# Shaping a minibinder against a bacterial methyltransferase domain

Let's begin with a tyrosine. It sits on a helix of our target, the DNA-binding domain of a bacterial methylated-DNA-[protein]-cysteine S-methyltransferase, offering a broad ring to pack against and a hydroxyl for hydrogen bonds. Our binder is a 68-residue helical miniprotein. Every structure and binding effect here is computed, and none is measured.

The target: MDFSNGESGKGIFETILDVVRSIPCGHVATYGQIAEKVGTPNARLVGYALSGVNSRYDDVPWHRVINRLGKISVRPSGGMYLQKELLISEGIRFDSEGRVDLEKYGWCVSL

The starting binder: QPLTDLEREVFREMAERMGPAGAPALELVLPSRTIAELRERLREARRQSSNPRPFQIFLNALAFAENQ

Computed backbone of the complex, before any changes:
Amino acid sequence: MDFSNGESGKGIFETILDVVRSIPCGHVATYGQIAEKVGTPNARLVGYALSGVNSRYDDVPWHRVINRLGKISVRPSGGMYLQKELLISEGIRFDSEGRVDLEKYGWCVSL
Amino acid sequence: QPLTDLEREVFREMAERMGPAGAPALELVLPSRTIAELRERLREARRQSSNPRPFQIFLNALAFAENQ
Repeated sequence: MDFSNGESGKGIFETILDVVRSIPCGHVATYGQIAEKVGTPNARLVGYALSGVNSRYDDVPWHRVINRLGKISVRPSGGMYLQKELLISEGIRFDSEGRVDLEKYGWCVSL
Repeated sequence: QPLTDLEREVFREMAERMGPAGAPALELVLPSRTIAELRERLREARRQSSNPRPFQIFLNALAFAENQ
């Protein structure tokens, strides 16, 4: 996937969403992992893109992206509670500190 | 914190997904050189606008990304 291909019309936003669409049900990825797959060191960029996704894009599993501590990030919209419910419904378990075991549930593929 | 070309592209795509209502927020990205400049422009526009939603969406994105 080539995010630098501006002439073909597919930009970095759609590239990020396509990578997120690839996260399998029952697995999670971190913002940093998504950034790596799209070729940027800037995990903030992934955060921006996923903040722009609304309910009309039901095919993007934004809920499967979590922070590097294995925790759900606070969202100004309050969507963190829905995110937790969605992950639980996919079989993901949170420990007593609200963390997901990234070794067990992580979508970790070598780049 | 300079506003990078990739961040500008993401904000452009976010505005496009809002339809014509997103254009005023996108117009604030173009003159901004830093994230701080963009945030301040968005806050002022939100305060002055009869339709603050596009500016609030961008402000929410900036706030969310800073907490990662």

That tyrosine is the target's Tyr48, and the binder initially meets it with helices 1 and 4. A script chooses the changes, always in the binder, and we compare each variant with the best design so far, the incumbent.

## 1. Glu7→Thr, Ile35→Gln

This pair is predicted to fall far below the incumbent, with no reliable bound structure. Glu7, on binder helix 1, normally forms a salt bridge to the target's Arg44, hydrogen-bonds to Asn42 and lies against Leu45 and Tyr48. Ile35, on helix 3, only grazes the target. Threonine lacks glutamate's charge and reach, which makes it the likelier cause.

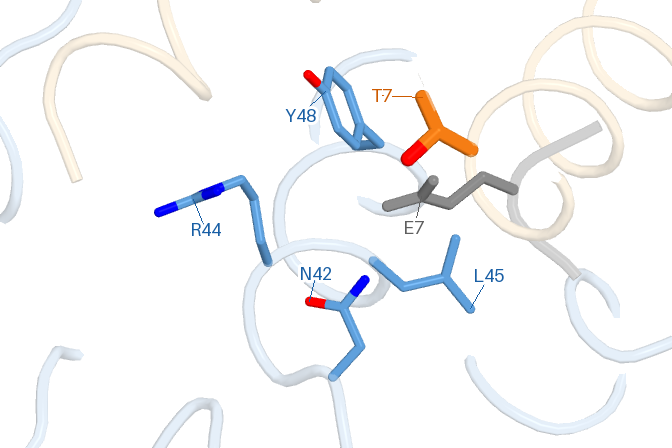
Glu7→Thr beside the target's Asn42, Arg44, Leu45 and Tyr48, with the old side chain gray, the new one orange and target residues blue. These views use one predicted model apiece and draw its polar contacts as dashes; the text follows the consensus of the predictions, so the two can differ.

## 2. Phe11→Arg, Arg17→Gln

These changes leave us with a much weaker predicted binder and no dependable pose. Both are on helix 1, where Phe11 rests on the target's Tyr48 and Arg17 meets Phe13, Glu14 and Tyr57. We give up an aromatic contact and the salt bridge to Glu14 together, so either could matter.

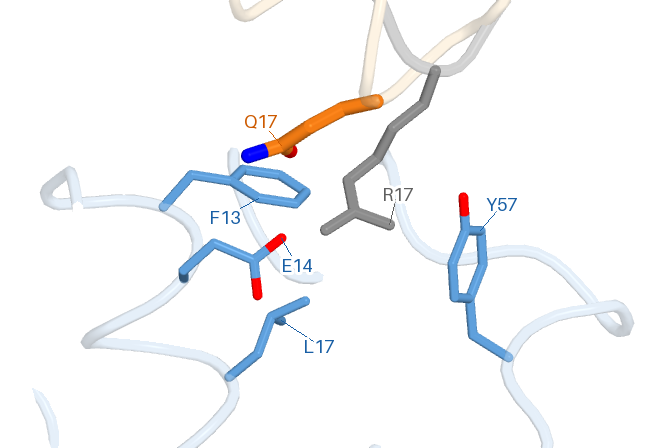
Arg17→Gln, overlaid on the earlier pose, near the target's Phe13, Glu14 and Tyr57.

## 3. Glu9→Gln, Met14→Trp, Arg17→Lys, Ala61→Val

Incorporating these four is expected to reduce affinity, and the binder's placement becomes uncertain. In the incumbent, Glu9 hydrogen-bonds to the backbone of the target's Ile12, Met14 and Arg17 touch Phe13, and Ala61, on helix 4, touches Tyr48. Tryptophan and valine add bulk at existing contacts, so crowding is plausible but unproven.

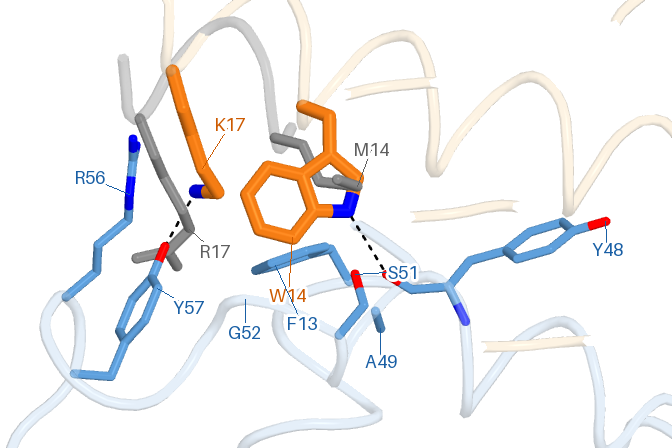
Arg17→Lys and Met14→Trp among the target's Phe13, Tyr48, Gly52 and Tyr57.

## 4. Gln1→His, Glu9→His

The binder with these histidines is a weaker predicted hit than the incumbent, without a trustworthy pose. Gln1, at the binder's tip, merely brushes the target's Arg44. Glu9 has more to lose, since a histidine ring may not reproduce its hydrogen bond to the target's Ile12 backbone.

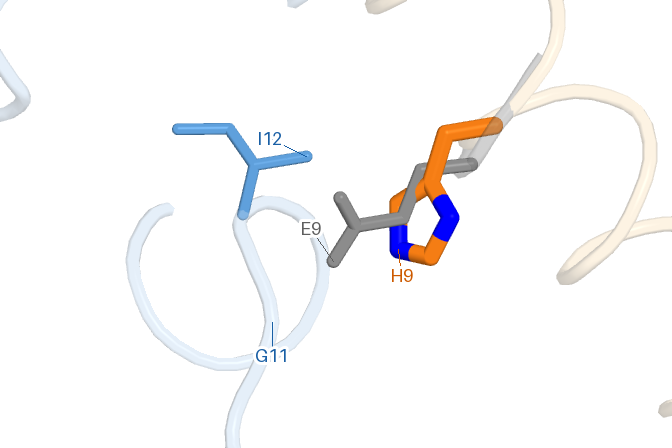
Glu9→His beside the target's Gly11 and Ile12.

## 5. Phe64→Ile, Gln68→Thr

With the incumbent as baseline, this pair greatly raises predicted affinity, and we carry both changes forward. On helix 4, Phe64 spreads across the target's Tyr31, Gly47 and the Ser73–Pro76 loop, whereas isoleucine rests just on Arg75. At the binder's end, Thr68 keeps the target's Tyr31, gives up a hydrogen bond to Ser73, and gains Ala43 and a backbone-to-backbone bond with Arg68.

Elsewhere, the binder's Met14 reaches the target's Tyr48, and the binder's Asn67 backbone bonds to the target's Asn67. Perhaps smaller side chains let this end seat better, though we cannot divide the credit.

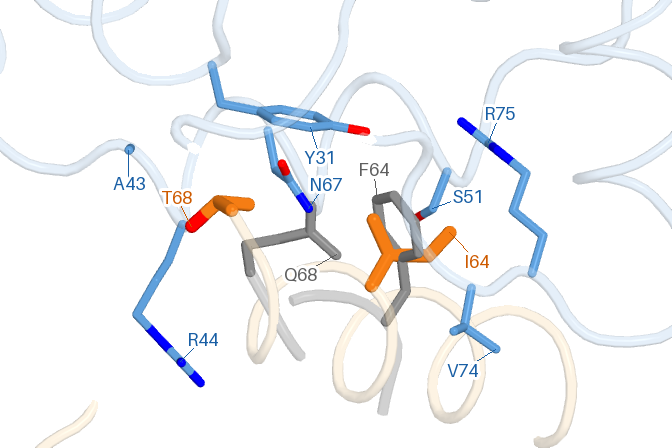
Phe64→Ile and Gln68→Thr near the target's Tyr31, Ala43, Asn67 and Arg75.

## 6. Pro2→Arg, Thr4→Glu, Leu6→Glu, Ala61→Gly

In this mutant, predicted binding is sharply diminished, and no convincing complex emerges. The binder's Pro2 and Thr4 have no lasting target contacts, while Leu6 touches the target's Ile12 and Leu45, and Ala61 touches Tyr48. Thr4 may cap helix 1, so the trouble could lie within the binder, but the contacts cannot tell us.

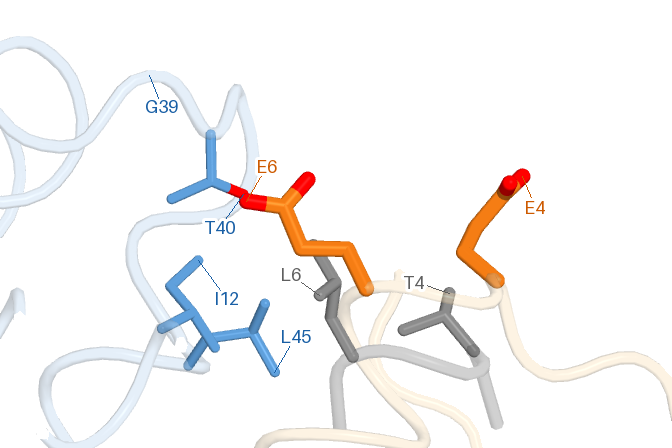
Leu6→Glu and Thr4→Glu near the target's Ile12, Thr40 and Leu45.

## 7. Thr4→Leu, Val10→Leu

This set underperforms the incumbent in the prediction. Leu4 only skims the target's Asn42. On helix 1, Leu10 keeps valine's hydrophobic partners, the target's Phe13, Leu45, Tyr48 and Ala49, and adds Ile12. The binder's Glu9 loses its bond to Ile12, while Glu7 gains one to Tyr48. Those contacts don't clearly explain the decline; losing a possible helix cap might.

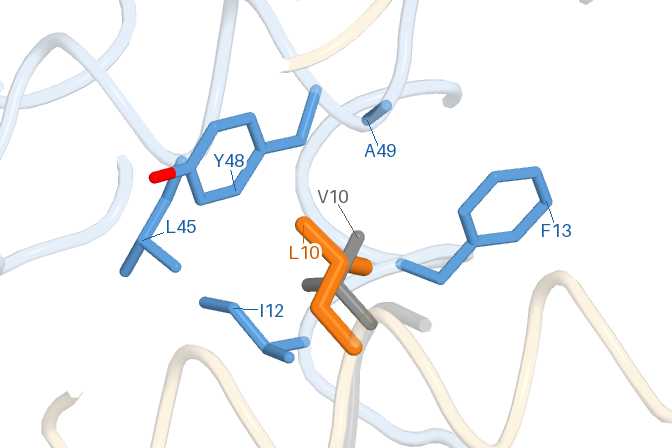
Val10→Leu among the target's Ile12, Phe13, Leu45, Tyr48 and Ala49.

## 8. Glu7→Leu, Asn60→Phe, Ala65→Trp, Thr68→Phe

These changes leave the binder far weaker by prediction, with its position unresolved. Leu7 cannot make glutamate's hydrogen bond to the target's Asn42. Meanwhile, large rings replace Asn60 beside the target's Pro76, Ala65 against Arg44 and Tyr48, and Thr68 against Tyr31 and Ala43. That is probably more bulk than this surface can take.

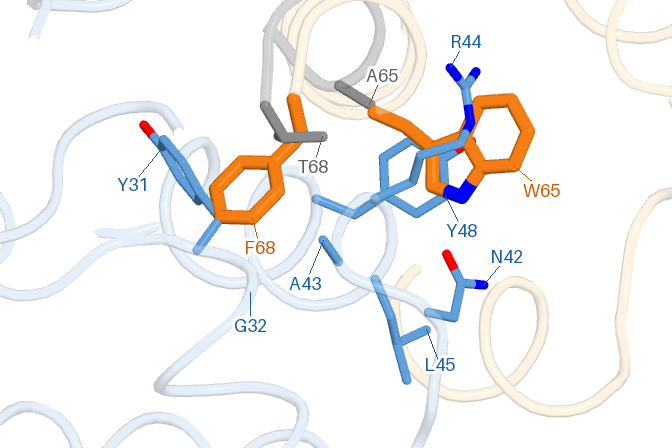
Thr68→Phe and Ala65→Trp, overlaid on the earlier pose, near the target's Tyr31, Ala43, Arg44 and Tyr48.

## 9. Glu9→Leu, Arg17→Lys

Incorporating this pair should, by computation, reduce affinity steeply. Leu9 loses hold of the target's Ile12. Lys17 keeps the target's Phe13 and the Glu14 salt bridge, but trades the Asp58 bridge for a hydrogen bond to Tyr57. The binder's Glu7 also shifts its bond from Asn42 to Tyr48. Arginine's broad charged tip may span the two acids better than lysine's.

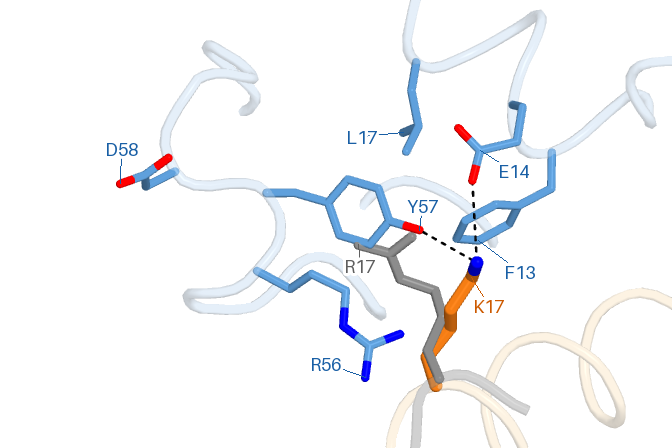
Arg17→Lys near the target's Phe13, Glu14, Tyr57 and Asp58.

## 10. Leu30→Gln, Asn60→Asp

The binder with this pair is a comparable predicted hit, and the incumbent stays. Position 30, on helix 2, makes no steady target contact either way. Asp60 moves from asparagine's contact with the target's Pro76 to rest on Arg75 and hydrogen-bond to Ser77's side chain and backbone. Losses elsewhere may offset this: the binder's Glu7 releases Asn42, and its Val10 releases Leu45.

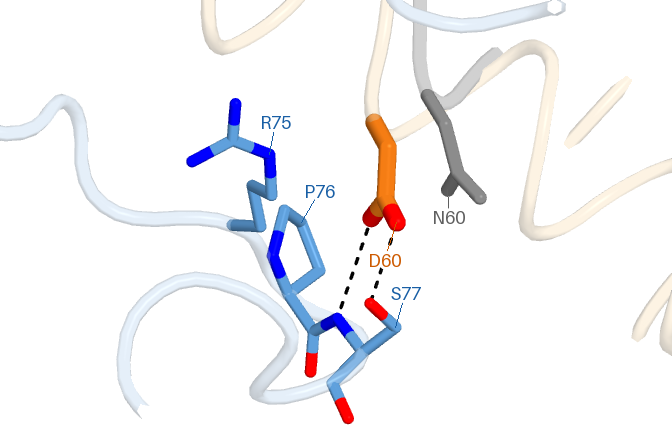
Asn60→Asp beside the target's Arg75, Pro76 and Ser77.

## 11. Ala61→Gly, Thr68→Leu

Against the incumbent, these changes raise predicted affinity, and both are kept. Alanine's contact with the target's Tyr48 gives way to glycine's light touch on Gly47, Tyr48 and Ser51. Leu68 preserves threonine's contacts and extends to the target's Arg44. The binder's Ala63 gains Pro76 and its Ile64 gains Ser73, although its Asn67 loses the backbone bond. Helix 4 may settle closer, leucine may cover more surface, or both.

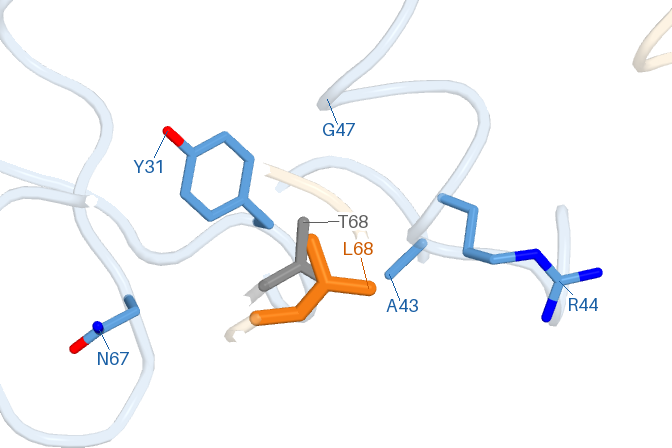
Thr68→Leu near the target's Tyr31, Ala43 and Arg44.

## 12. Glu7→Asp, Leu68→Gln

This mutant shows diminished binding in the model. Asp7 keeps the salt bridge to the target's Arg44 and the Tyr48 contact, but loses Asn42 and Leu45. Gln68 exchanges packing on Arg44 for a hydrogen bond to its backbone, and the binder's Asn67 bond returns. The inference is that reach and nonpolar contact are worth more here than those bonds.

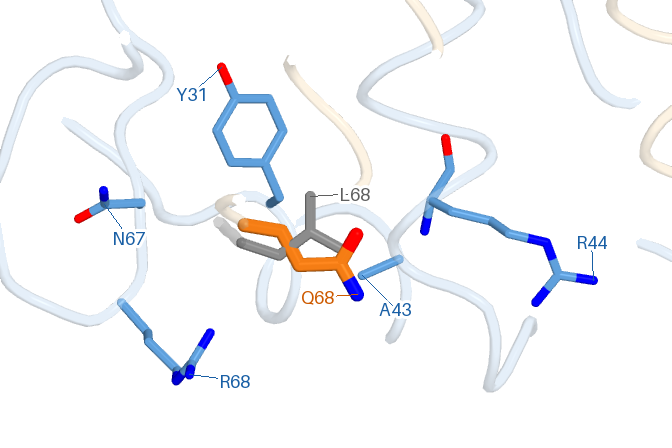
Leu68→Gln near the target's Tyr31, Ala43, Arg44 and Arg68.

## 13. Leu6→Glu, Val10→Leu, Glu13→Ile, Asn60→Asp

This set is predicted to outperform the incumbent, and all four changes go forward. Glu6 keeps the target's Leu45 but drops Ile12. Leu10 brings a larger side chain to valine's patch. Ile13 still touches the target's Phe13, now with a hydrophobic group and no negative charge near Glu14, and the binder's Met14 joins it on that ring. Asp60 adds Arg75 and the Ser77 side chain to an existing bond with Ser77's backbone.

Notice that Glu6, Leu10 and Asp60 have each appeared in a variant that brought no gain. Their companions differ here, so we can't single out any change.

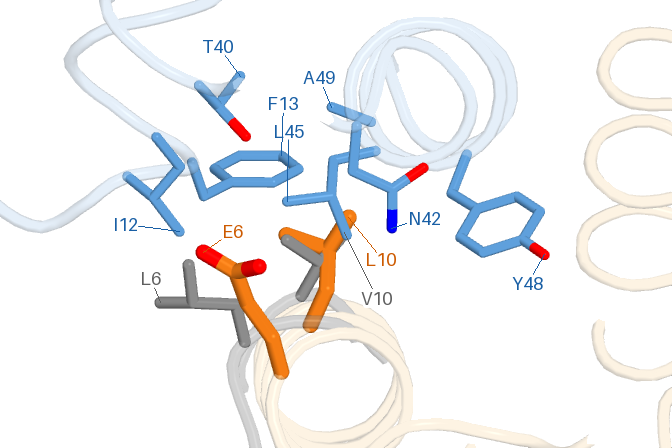
Val10→Leu and Leu6→Glu near the target's Phe13, Leu45, Tyr48 and Ala49.

## 14. Leu10→Val, Ile13→Glu, Gly61→Ala, Ile64→Phe

Restoring these starting residues leaves a weaker predicted binder. Val10 loses the target's Leu45 and Ala49, and Glu13 puts like charge beside the target's Glu14. Ala61 regains Tyr48 but lacks glycine's backbone bond to Ser51, which Phe64 now touches. The binder's Arg17 also loses Asp58, while its Glu9 recovers Ile12. Poorer packing and repulsion could both contribute.

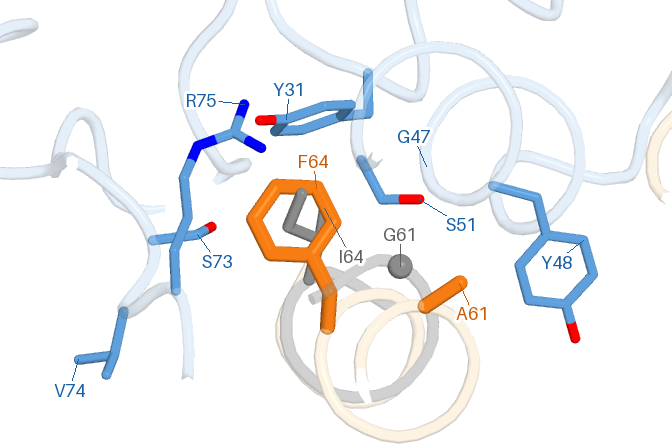
Ile64→Phe and Gly61→Ala near the target's Tyr31, Tyr48, Ser51 and Arg75.

## 15. Glu6→Asp, Phe11→His, Ile35→Leu, Gln56→Asn

Incorporating these four is predicted to reduce affinity. Asp6, His11 and Asn56 keep their respective target partners, Leu45, Tyr48 and Ser77, and Leu35 picks up Arg44. The losses lie elsewhere: the binder's Met14 leaves Phe13, Gly61 leaves Ser51, and Ile64 leaves Arg75. Modest changes seem to shift the whole fit, though the contacts don't reveal which is responsible.

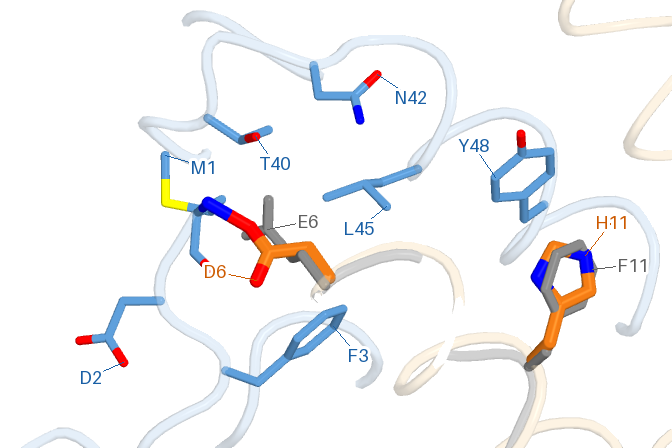
Glu6→Asp and Phe11→His near the target's Asn42, Leu45 and Tyr48.

## 16. Met14→Asn, Ile35→Asn, Leu62→Phe, Ala63→Ser

The binder with this set is a weaker predicted hit. New hydrogen bonds run from Asn14 and Asn35 to the target's Tyr48, and from Ser63 to the Val74 backbone, while Phe62 stays on Tyr48. But methionine's packing on Phe13 and Tyr48 goes, along with the binder's Arg17 bridge to Glu14 and its backbone bonds to Ser51. Polar groups must shed water to bind, so the new bonds may repay little.

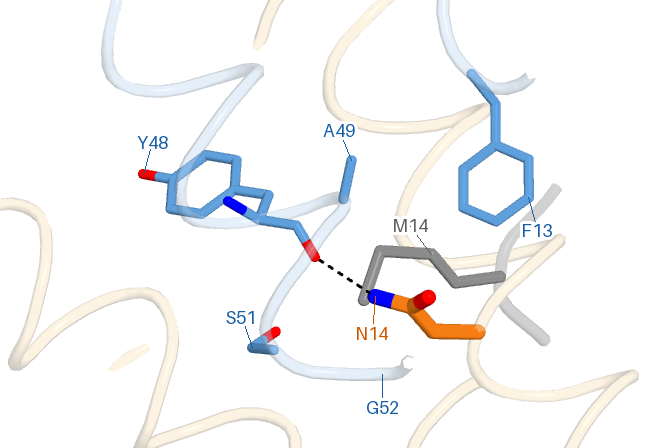
Met14→Asn near the target's Phe13, Tyr48 and Gly52.

## 17. Glu6→Asp, Glu7→Asp, Leu10→Arg, Ile64→Gly

Relative to the incumbent, these changes lower predicted affinity severely, leaving no credible pose. Both acids beside the target's Leu45 become shorter. Arg10 brings charge into the hydrophobic patch of Phe13, Leu45, Tyr48 and Ala49, and Gly64 removes the side chain touching Tyr31, Gly47, Ser73 and Arg75. Both binding helices probably suffer.

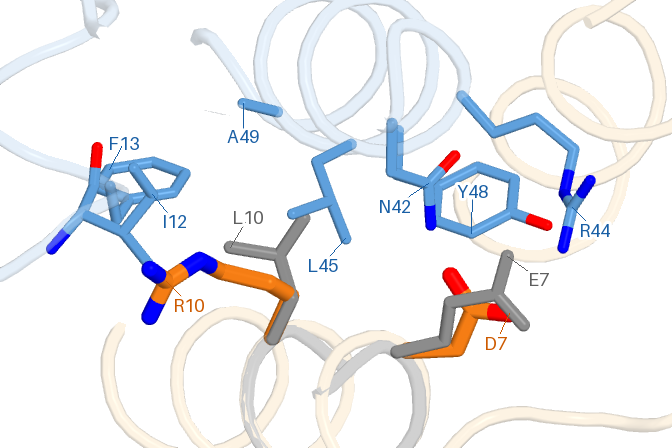
Leu10→Arg and Glu7→Asp, overlaid on the earlier pose, near the target's Phe13, Arg44, Leu45 and Tyr48.

## 18. Gln1→Asp, Met14→Tyr

For this mutant, computed binding is greatly diminished. Asp1 loses a faint contact with the target's Arg44. Tyr14 keeps Phe13 but leaves Tyr48, hydrogen-bonding to the backbone of Gly52 and Val53. At opposite ends of helix 1, the binder's Glu7 loses Asn42 and Leu45, and its Arg17 loses Asp58. The rigid ring may displace a helix that flexible methionine lets lie comfortably.

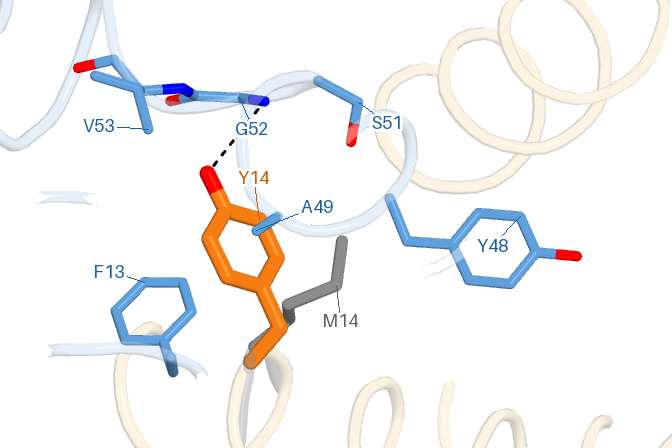
Met14→Tyr near the target's Phe13, Tyr48, Gly52 and Val53.

## 19. Gln56→Leu, Leu62→Ala

This helix 4 pair is predicted to underperform the incumbent. Leu56 adds the target's Pro76 to its Ser77 contact, but Ala62 scarcely reaches Tyr48. The binder's Glu7 also leaves Tyr48, its Met14 leaves Phe13, and its Gly61 loses the Ser51 bond. Extra contact at the edge apparently cannot compensate for a looser center.

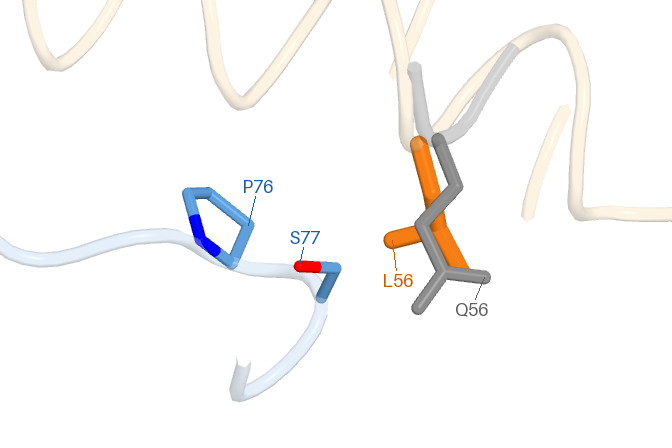
Gln56→Leu beside the target's Pro76 and Ser77.

## What this target wants

Variant 13 is the best design overall, with a confidently modelled interface and far stronger predicted binding than the start. It carries Leu6→Glu, Val10→Leu, Glu13→Ile, Asn60→Asp, Ala61→Gly, Phe64→Ile and Gln68→Leu.

Its sequence: QPLTDEERELFRIMAERMGPAGAPALELVLPSRTIAELRERLREARRQSSNPRPFQIFLDGLAIAENL

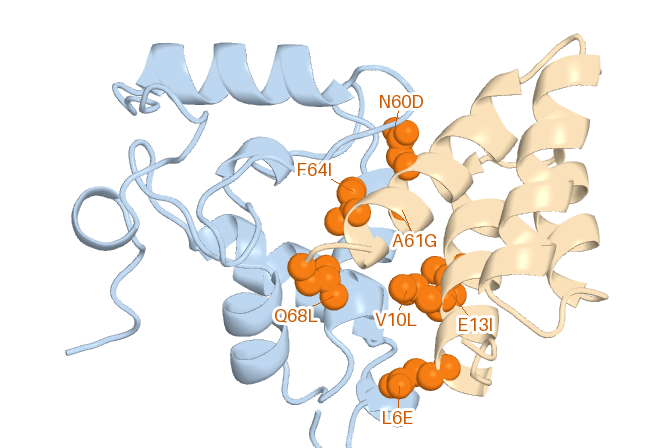
The whole final complex, target pale blue and binder pale orange, with side chains that differ from the start as orange spheres.

Because changes always come in groups, our advice about individual positions is inference. The predictions favor hydrophobic cover for the target's Tyr48 and Phe13, supplied by the binder's Leu10, Phe11, Ile13, Met14 and Leu62. They favor long charged side chains on either side: the binder's Glu7 for the target's Asn42 and Arg44, and its Arg17 for Glu14 and Asp58.

Along binder helix 4, they favor aspartate at 60 for the target's Arg75 and Ser77, glycine at 61 beside Ser51, and alanine at 63 and 65. Medium aliphatic side chains at 64 and 68 suit the surface around the target's Tyr31.

They disfavor shortening the binder's Glu7 or Arg17, putting charge at 10 or an acid at 13, crowding 14 or the end of helix 4 with rings, and trading away packing around the target's Tyr48 for extra hydrogen bonds.